The target is a cupin region protein from Blastopirellula, possibly a single domain of it. Its site is a short stretch of strand and loop, mixing hydrophobic and charged side chains, and the binder is a nanobody.

Target sequence: MKRLVMIAAALLTCTAAWRITAHDPAHGPDVKPVMAQNIAEKIDGVVTRATMAEVTWQGGDFSEPHRHPGPTFVYVLAGEIETQVGDGPLLRLKAGDTLYEPSQALHRVTRNVHPDKPAKILALHLHPVDAKELVIPEPIQE

Starting nanobody: EVQLVESGGGVVQPGGSLRLSCVASRIPFALLIVAWYRQTPGNQRDWLATITGRGSTSYADSVKGRFTVSRDNAKNTVYLQMNSLRPEDTALYYCRDLNNDYWGQGTLVTVSS

In silico complex, binder last:
Amino acid sequence: MKRLVMIAAALLTCTAAWRITAHDPAHGPDVKPVMAQNIAEKIDGVVTRATMAEVTWQGGDFSEPHRHPGPTFVYVLAGEIETQVGDGPLLRLKAGDTLYEPSQALHRVTRNVHPDKPAKILALHLHPVDAKELVIPEPIQE
Amino acid sequence: EVQLVESGGGVVQPGGSLRLSCVASRIPFALLIVAWYRQTPGNQRDWLATITGRGSTSYADSVKGRFTVSRDNAKNTVYLQMNSLRPEDTALYYCRDLNNDYWGQGTLVTVSS
């Protein structure tokens, strides 16, 4: 109970910190946590939690560079986004498309490519139960 | 064991066209994001174009308007249609499975008079 509340508070804190550190907080995404589940299986010996969130970019919104503390899987629910993970190519993903983000990979850019309608994804994170943040901002200096 | 095989390379005159194919064995392309790259000697592989499982495409600025990526998932094949070829397009061309970070062997394209 209290650890689930702390995870939800951490997600809200990360969302607020993300908006504060973003170029323009009005352009950052809304993050709605929808599931947090400790799984019975250990991954690489580590007690692991599956956390799922809906992420919505309003028209023209974008995310600042960030990383995740474990593998992340994305399903695009609506709209269309542009995104780049690590040294990979710039991807254009539309509803029904998926994306895999390896643990600790730099998610360089995500933007809603449409100025007048929202884009929404479902994100599934697999992470250590003691992870402090699910969205780790990339430092301002390189 | 996953294998990607490029084909369709060859020698073509400037202004000409070629279509490259990327065929997978043992892995359906319908689930994969597939990208095309090219490489000249002494350089890193350059990204050219990507196609998602749902058919969304993206292109490097250097090839927009000249190259088109497409897929035929029933044949487990991704194509790169290359038009208005230039001598600078001479390179070894690779397809890449972006989900599993697997590369084909490459197919050589030579654009010369």
């Amino acid at each position: 109970m209290k650890r689930l509340v702390m995870i939800a508070a951490a997600l809200l804190t990360c969302t607020a910190a993300w908006r504060i550190t973003a170029h323009d907080p009005a352009h950052g995404p809304d993050v709605k946590p929808v599931m947090a589940q400790n799984i019975a299986e250990k991954i690489d010996g580590v007690v692991t939690r599956a956390t799922m969130a809906e992420v919505t970019w309003q028209g023209g919104d974008f995310s600042e560079p960030h990383r995740h503390p474990g593998p992340t899987f994305v399903y695009v629910l609506a709209g269309e986004i542009e995104t780049q993970v690590g040294d990979g190519p710039l991807l254009r993903l539309k509803a029904g498309d998926t994306l895999y983000e390896p643990s600790q990979a730099l998610h360089r850019v995500t933007r809603n490519v449409h100025p007048d309608k929202p884009a929404k994804i479902l994100a599934l994170h697999l992470h250590p139960v003691d992870a402090k943040e699910l969205v780790i901002p990339e430092p301002i200096q390189e | 064991e996953v294998q990607l095989v490029e084909s369709g390379g060859g020698v073509v005159q400037p202004g000409g066209s070629l279509r490259l194919s990327c065929v997978a064995s043992r892995i359906p392309f319908a689930l994969l994001i597939v990208a095309w790259y090219r490489q000249t000697p002494g350089n890193q592989r350059d990204w050219l174009a990507t196609i998602t499982g749902r058919g969304s495409t993206s292109y490097a600025d250097s090839v927009k308007g000249r190259f088109t990526v497409s897929r035929d998932n029933a044949k487990n094949t991704v194509y790169l249609q290359m038009n208005s070829l230039r001598p600078e397009d001479t390179a070894l061309y690779y397809c890449r499975d972006l989900n599993n970070d697997y590369w084909g062997q490459g197919t050589l394209v030579t654009v010369s008079s």

All structures and binding outcomes here come from computer prediction, not measurement. Numbering runs sequentially along each chain.

At the start, binder I33 (CDR1) and T50 (CDR2) rest against target L91, while binder W47 (framework) and L98 (CDR3) meet target P89. Binder T52, R54, S56 and S58, all in CDR2, make hydrogen bonds along the target from L90 to D97. Each mutant is built on and compared with the best design so far, called the template.

The first mutant carries G53→Q, at a CDR2 glycine that only grazes target D97. It is a better predicted binder and becomes the template. Q53 hydrogen-bonds to target T98 and, through its backbone, to D97. The longer polar side chain probably reaches a partner that glycine cannot.

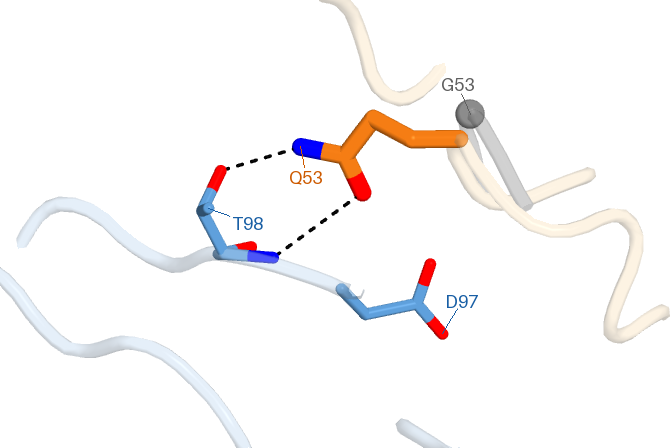
G53→Q beside target D97 and T98, with the old side chain gray, the new one orange and target residues blue. These views use one predicted model apiece and draw its polar contacts as dashes; the discussion ignores those that don't recur across predictions.

R54→I comes paired with G55→L. Binder R54 lies against target K94, G96 and D97, its backbone bonding to K94 and D97, while G55 just brushes K94. Predicted binding is weaker. I54 keeps the packing but not the bonds, and L55 finds no lasting partner. Binder Q53 trades its bonds for one to the target G96 backbone, S56 and S58 gain bonds, and I33 leaves target L91. The loop seems to shift, though neither replacement can be singled out.

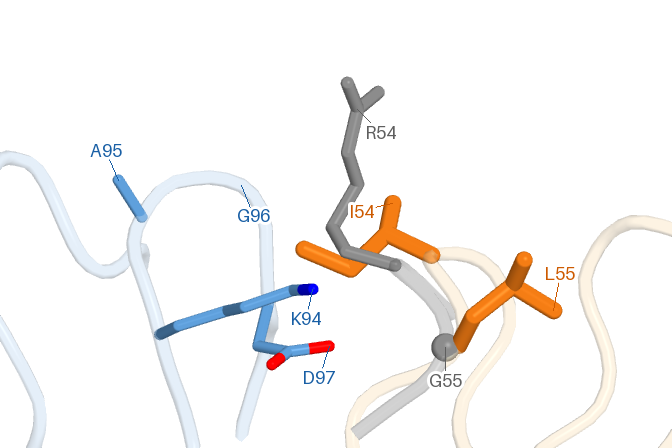
R54→I and G55→L with target K94, A95, G96 and D97.

S56→I replaces a binder serine that bonds to the backbone of target R92 and touches K94. This is a far poorer predicted binder, with no reliable placement on the target. A branched hydrophobic side chain may fit badly in this charged spot.

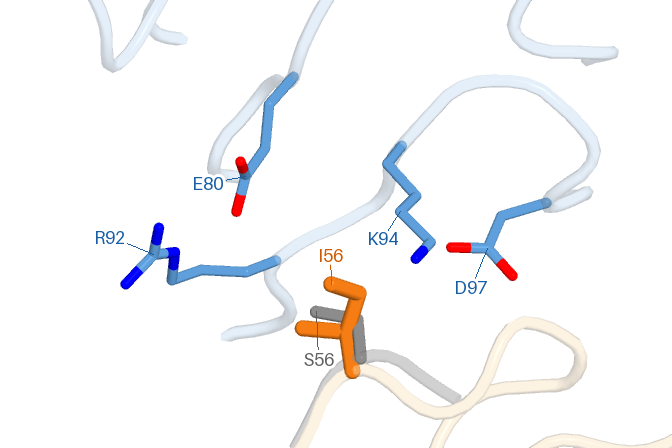
S56→I with target E80, R92, K94 and D97.

Another mutant combines I33→L, at the binder's contact with target L91, and R54→Y, at its contact with K94, G96 and D97. Predicted binding weakens. L33 only skims target L91 and T98, and Y54 retains the backbone bonds but stops packing against K94. Either loss could contribute.

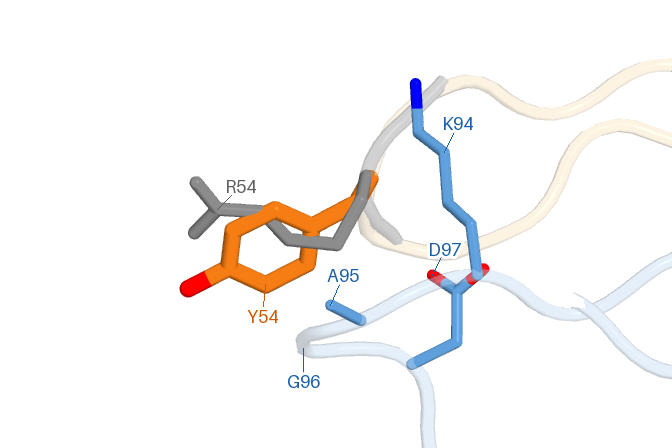
R54→Y with target K94, A95, G96 and D97.

R54→G removes the binder side chain lying across target K94, G96 and D97. The result is a poorer predicted binder. G54 keeps only the backbone bond to D97, binder Q53 loses its own bond to that residue, and I33 parts from target L91. Arginine likely steadies the surrounding interface as well as covering the target itself.

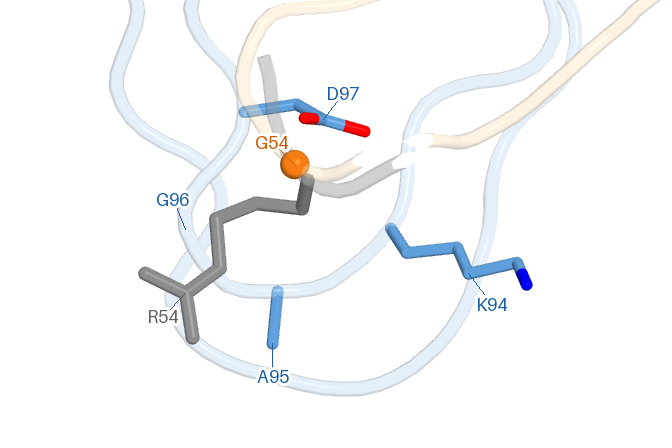
R54→G with target K94, A95, G96 and D97.

G55→W and S56→W together replace the binder's faint contact with target K94 and the serine bonded to the R92 backbone. Predicted binding is much weaker, and no dependable bound arrangement emerges. Adjacent tryptophans may be too bulky for this turn.

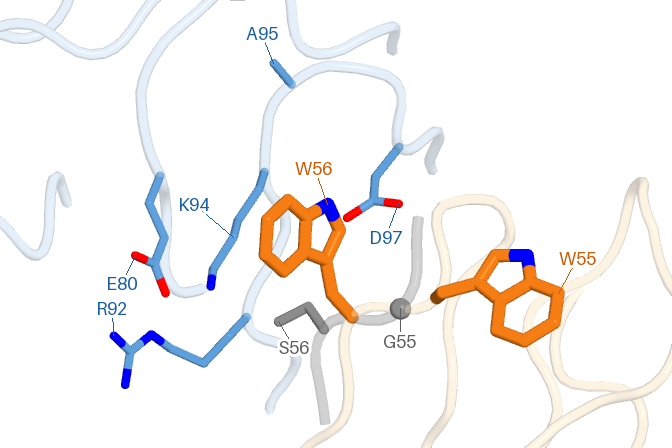
G55→W and S56→W with target E80, R92, K94, A95 and D97.

The same binder positions, beside target K94 and R92, receive G55→L and S56→Q. This mutant is a poorer predicted binder. L55 again has no stable contact, while Q56 bonds to target E80 and leans on R92 and K94. These contacts may not make up for the lost bond to the R92 backbone, but the leucine could also be responsible.

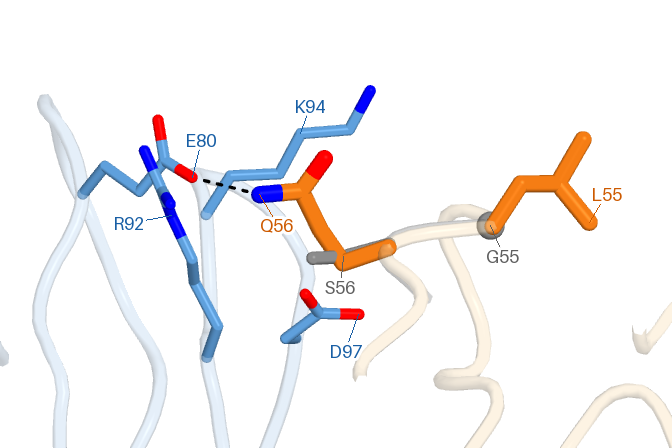
G55→L and S56→Q with target E80, R92, K94 and D97.

R54→Y now appears alone, replacing the binder arginine that spans target K94, G96 and D97. Predicted binding is far weaker, and the nanobody's position becomes uncertain. A rigid ring may be a poor substitute for a flexible, positive side chain near acidic D97. The contacts do not explain why the loss is milder alongside I33→L.

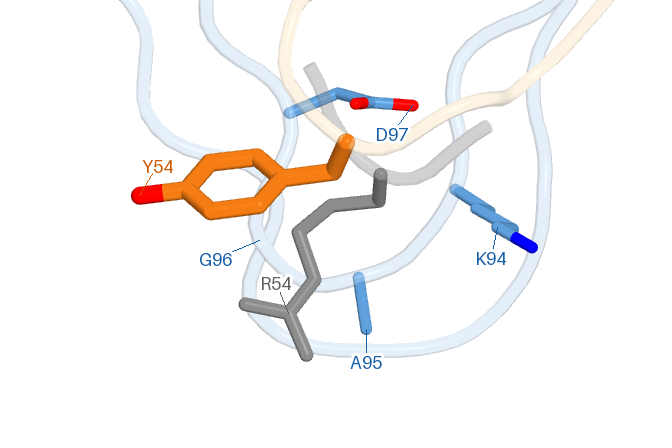
R54→Y with target K94, A95, G96 and D97.

In CDR1, I33→Y alters the residue resting on target L91. It gives a poorer predicted binder. Y33 lies against target L93 and T98 instead and bonds to the T98 backbone, while binder Q53 loses its bonds to D97 and T98. The tyrosine appears to compete with Q53 for the same patch.

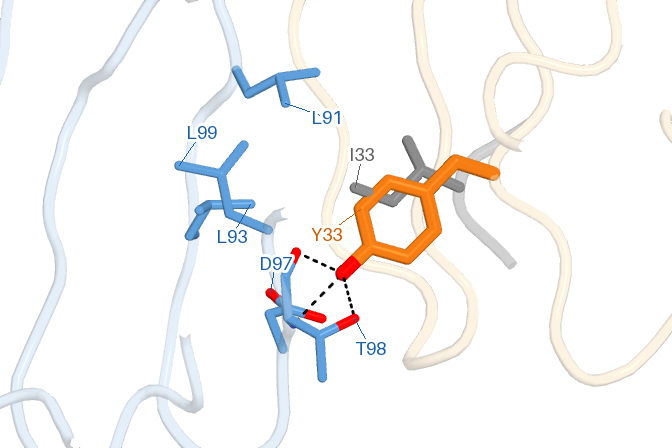
I33→Y with target L91, L93, D97, T98 and L99.

T52→Y replaces a binder threonine that both touches and hydrogen-bonds to target D97. Predicted binding becomes much weaker, with no trustworthy model of the complex. Tyrosine also has a hydroxyl, but probably holds it too far out and needs too much room.

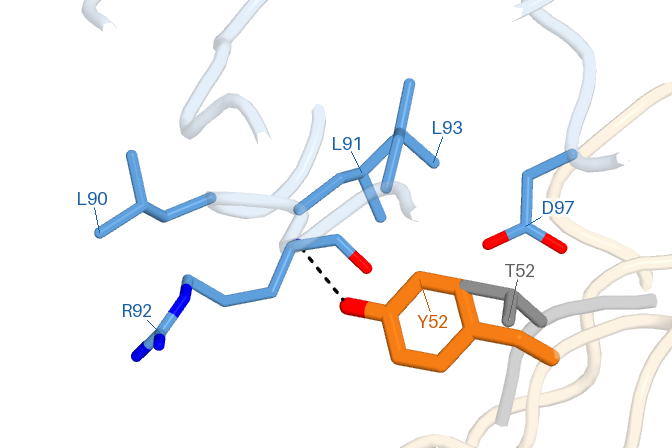
T52→Y with target L90, L91, R92, L93 and D97.

S56→G is combined with S58→T. In the template, binder S56 bonds to the target R92 backbone and touches K94, whereas S58 only grazes L90 and R92. Predicted binding is stronger, and the template takes on both replacements. T58 bonds to the target L90 backbone and nestles against L90, L91 and R92. G56 makes only faint contacts, and binder R54 stops packing against target K94. Threonine's added methyl may improve the fit and glycine may relax the turn, but their effects are not separated.

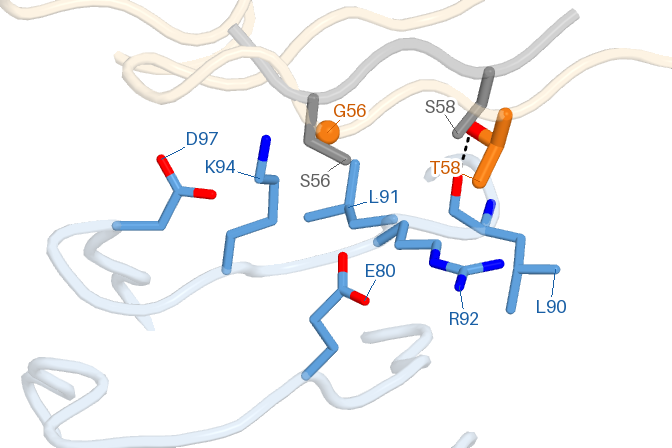
S56→G and S58→T with target E80, L90, L91, R92, K94 and D97.

G55→Q changes the binder glycine that lightly brushes target K94. Predicted binding is essentially unchanged, so the template keeps glycine. Q55 is similarly marginal against K94, suggesting that it points mostly into solvent.

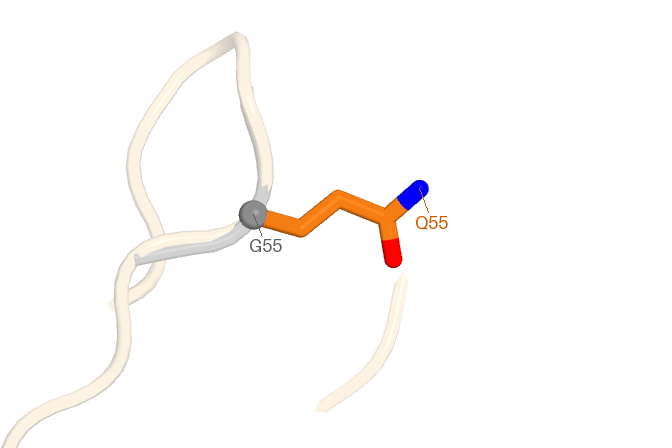
G55→Q, with no target residue near enough to be drawn.

R54→G returns on the updated template, where the binder arginine covers target G96 and D97 and its backbone bonds to K94 and D97. The mutant is a poorer predicted binder. Only the backbone bond to D97 survives, which supports a role for the side chain in seating the loop.

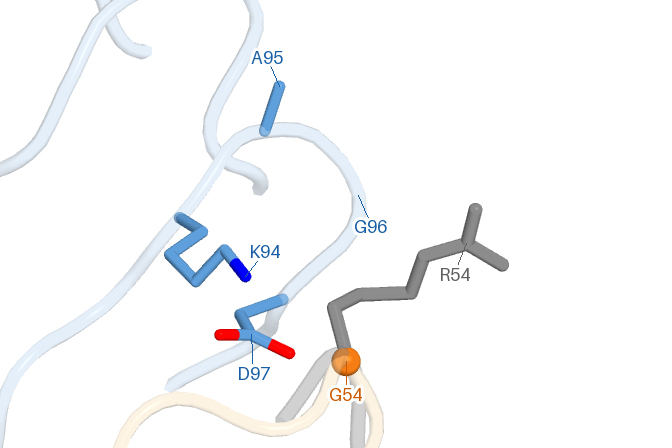
R54→G with target K94, A95, G96 and D97.

G56→E puts an acidic side chain where the binder glycine skims target R92, K94 and D97. Predicted binding is far weaker, and no convincing docked position is found. Despite the basic target residues nearby, crowding or repulsion from target E80 and D97 may dominate.

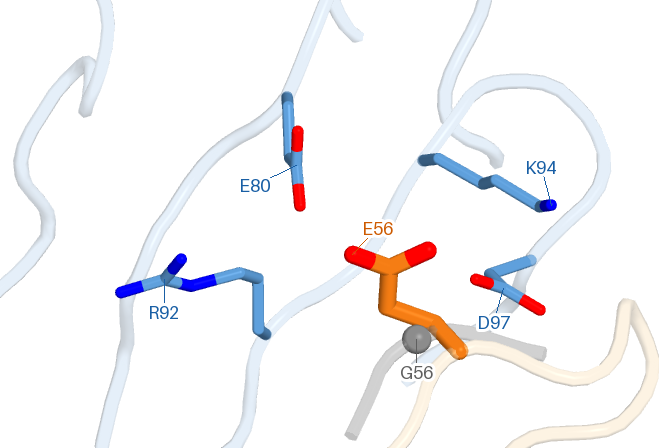
G56→E with target E80, R92, K94 and D97.

T52→S takes a methyl from the binder residue that touches and bonds to target D97. This is a better predicted binder, and the replacement is carried forward. S52 keeps the hydrogen bond without the packing, and binder R54 regains its hold on target K94. The smaller side chain may let the loop settle closer.

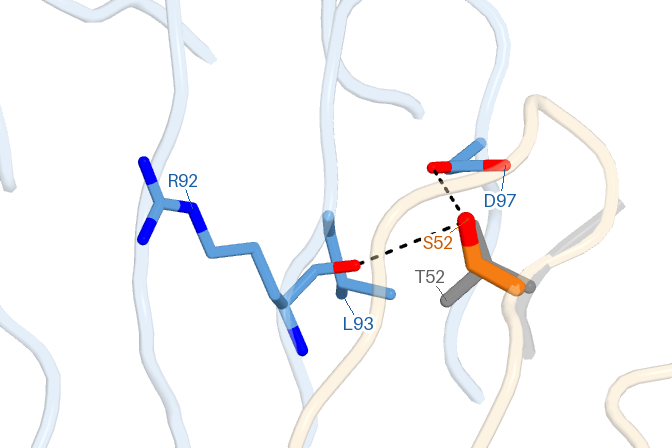
T52→S with target R92, L93 and D97.

That mutant is the best design overall, carrying T52→S, G53→Q, S56→G and S58→T. It is a far better predicted binder than the starting nanobody, although its modelled interface is only moderately confident.

Final nanobody: EVQLVESGGGVVQPGGSLRLSCVASRIPFALLIVAWYRQTPGNQRDWLATISQRGGTTYADSVKGRFTVSRDNAKNTVYLQMNSLRPEDTALYYCRDLNNDYWGQGTLVTVSS

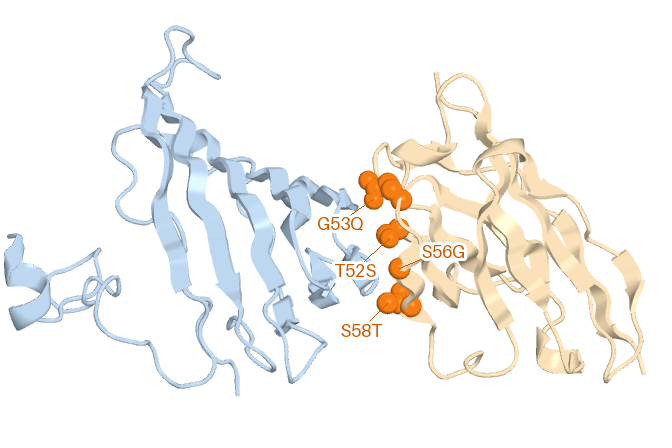
The final complex, with the target pale blue, the binder pale orange and side chains that differ from the start as orange spheres.

The predictions favor a CDR2 that fits closely around target K94 to T98, with D97 as its main polar partner. On the binder, that means a small hydroxyl side chain at 52, glutamine at 53 to reach target T98, and arginine at 54 to cover target K94, G96 and D97. Glycine at 56 is favored together with threonine at 58, which follows target L90 to R92. Binder position 55 contributes little contact and accepts glycine or glutamine.

At the hydrophobic end, the predictions favor keeping binder I33 against target L91. Binder T50 also meets L91, and W47 and L98 cover target P89, though these positions are untested. The binder replacements to avoid are tyrosine at 33, 52 or 54, glycine at 54, and isoleucine or glutamate at 56. Every mutant with a side chain larger than serine at 56 is a poorer predicted binder, so the models favor keeping that position small.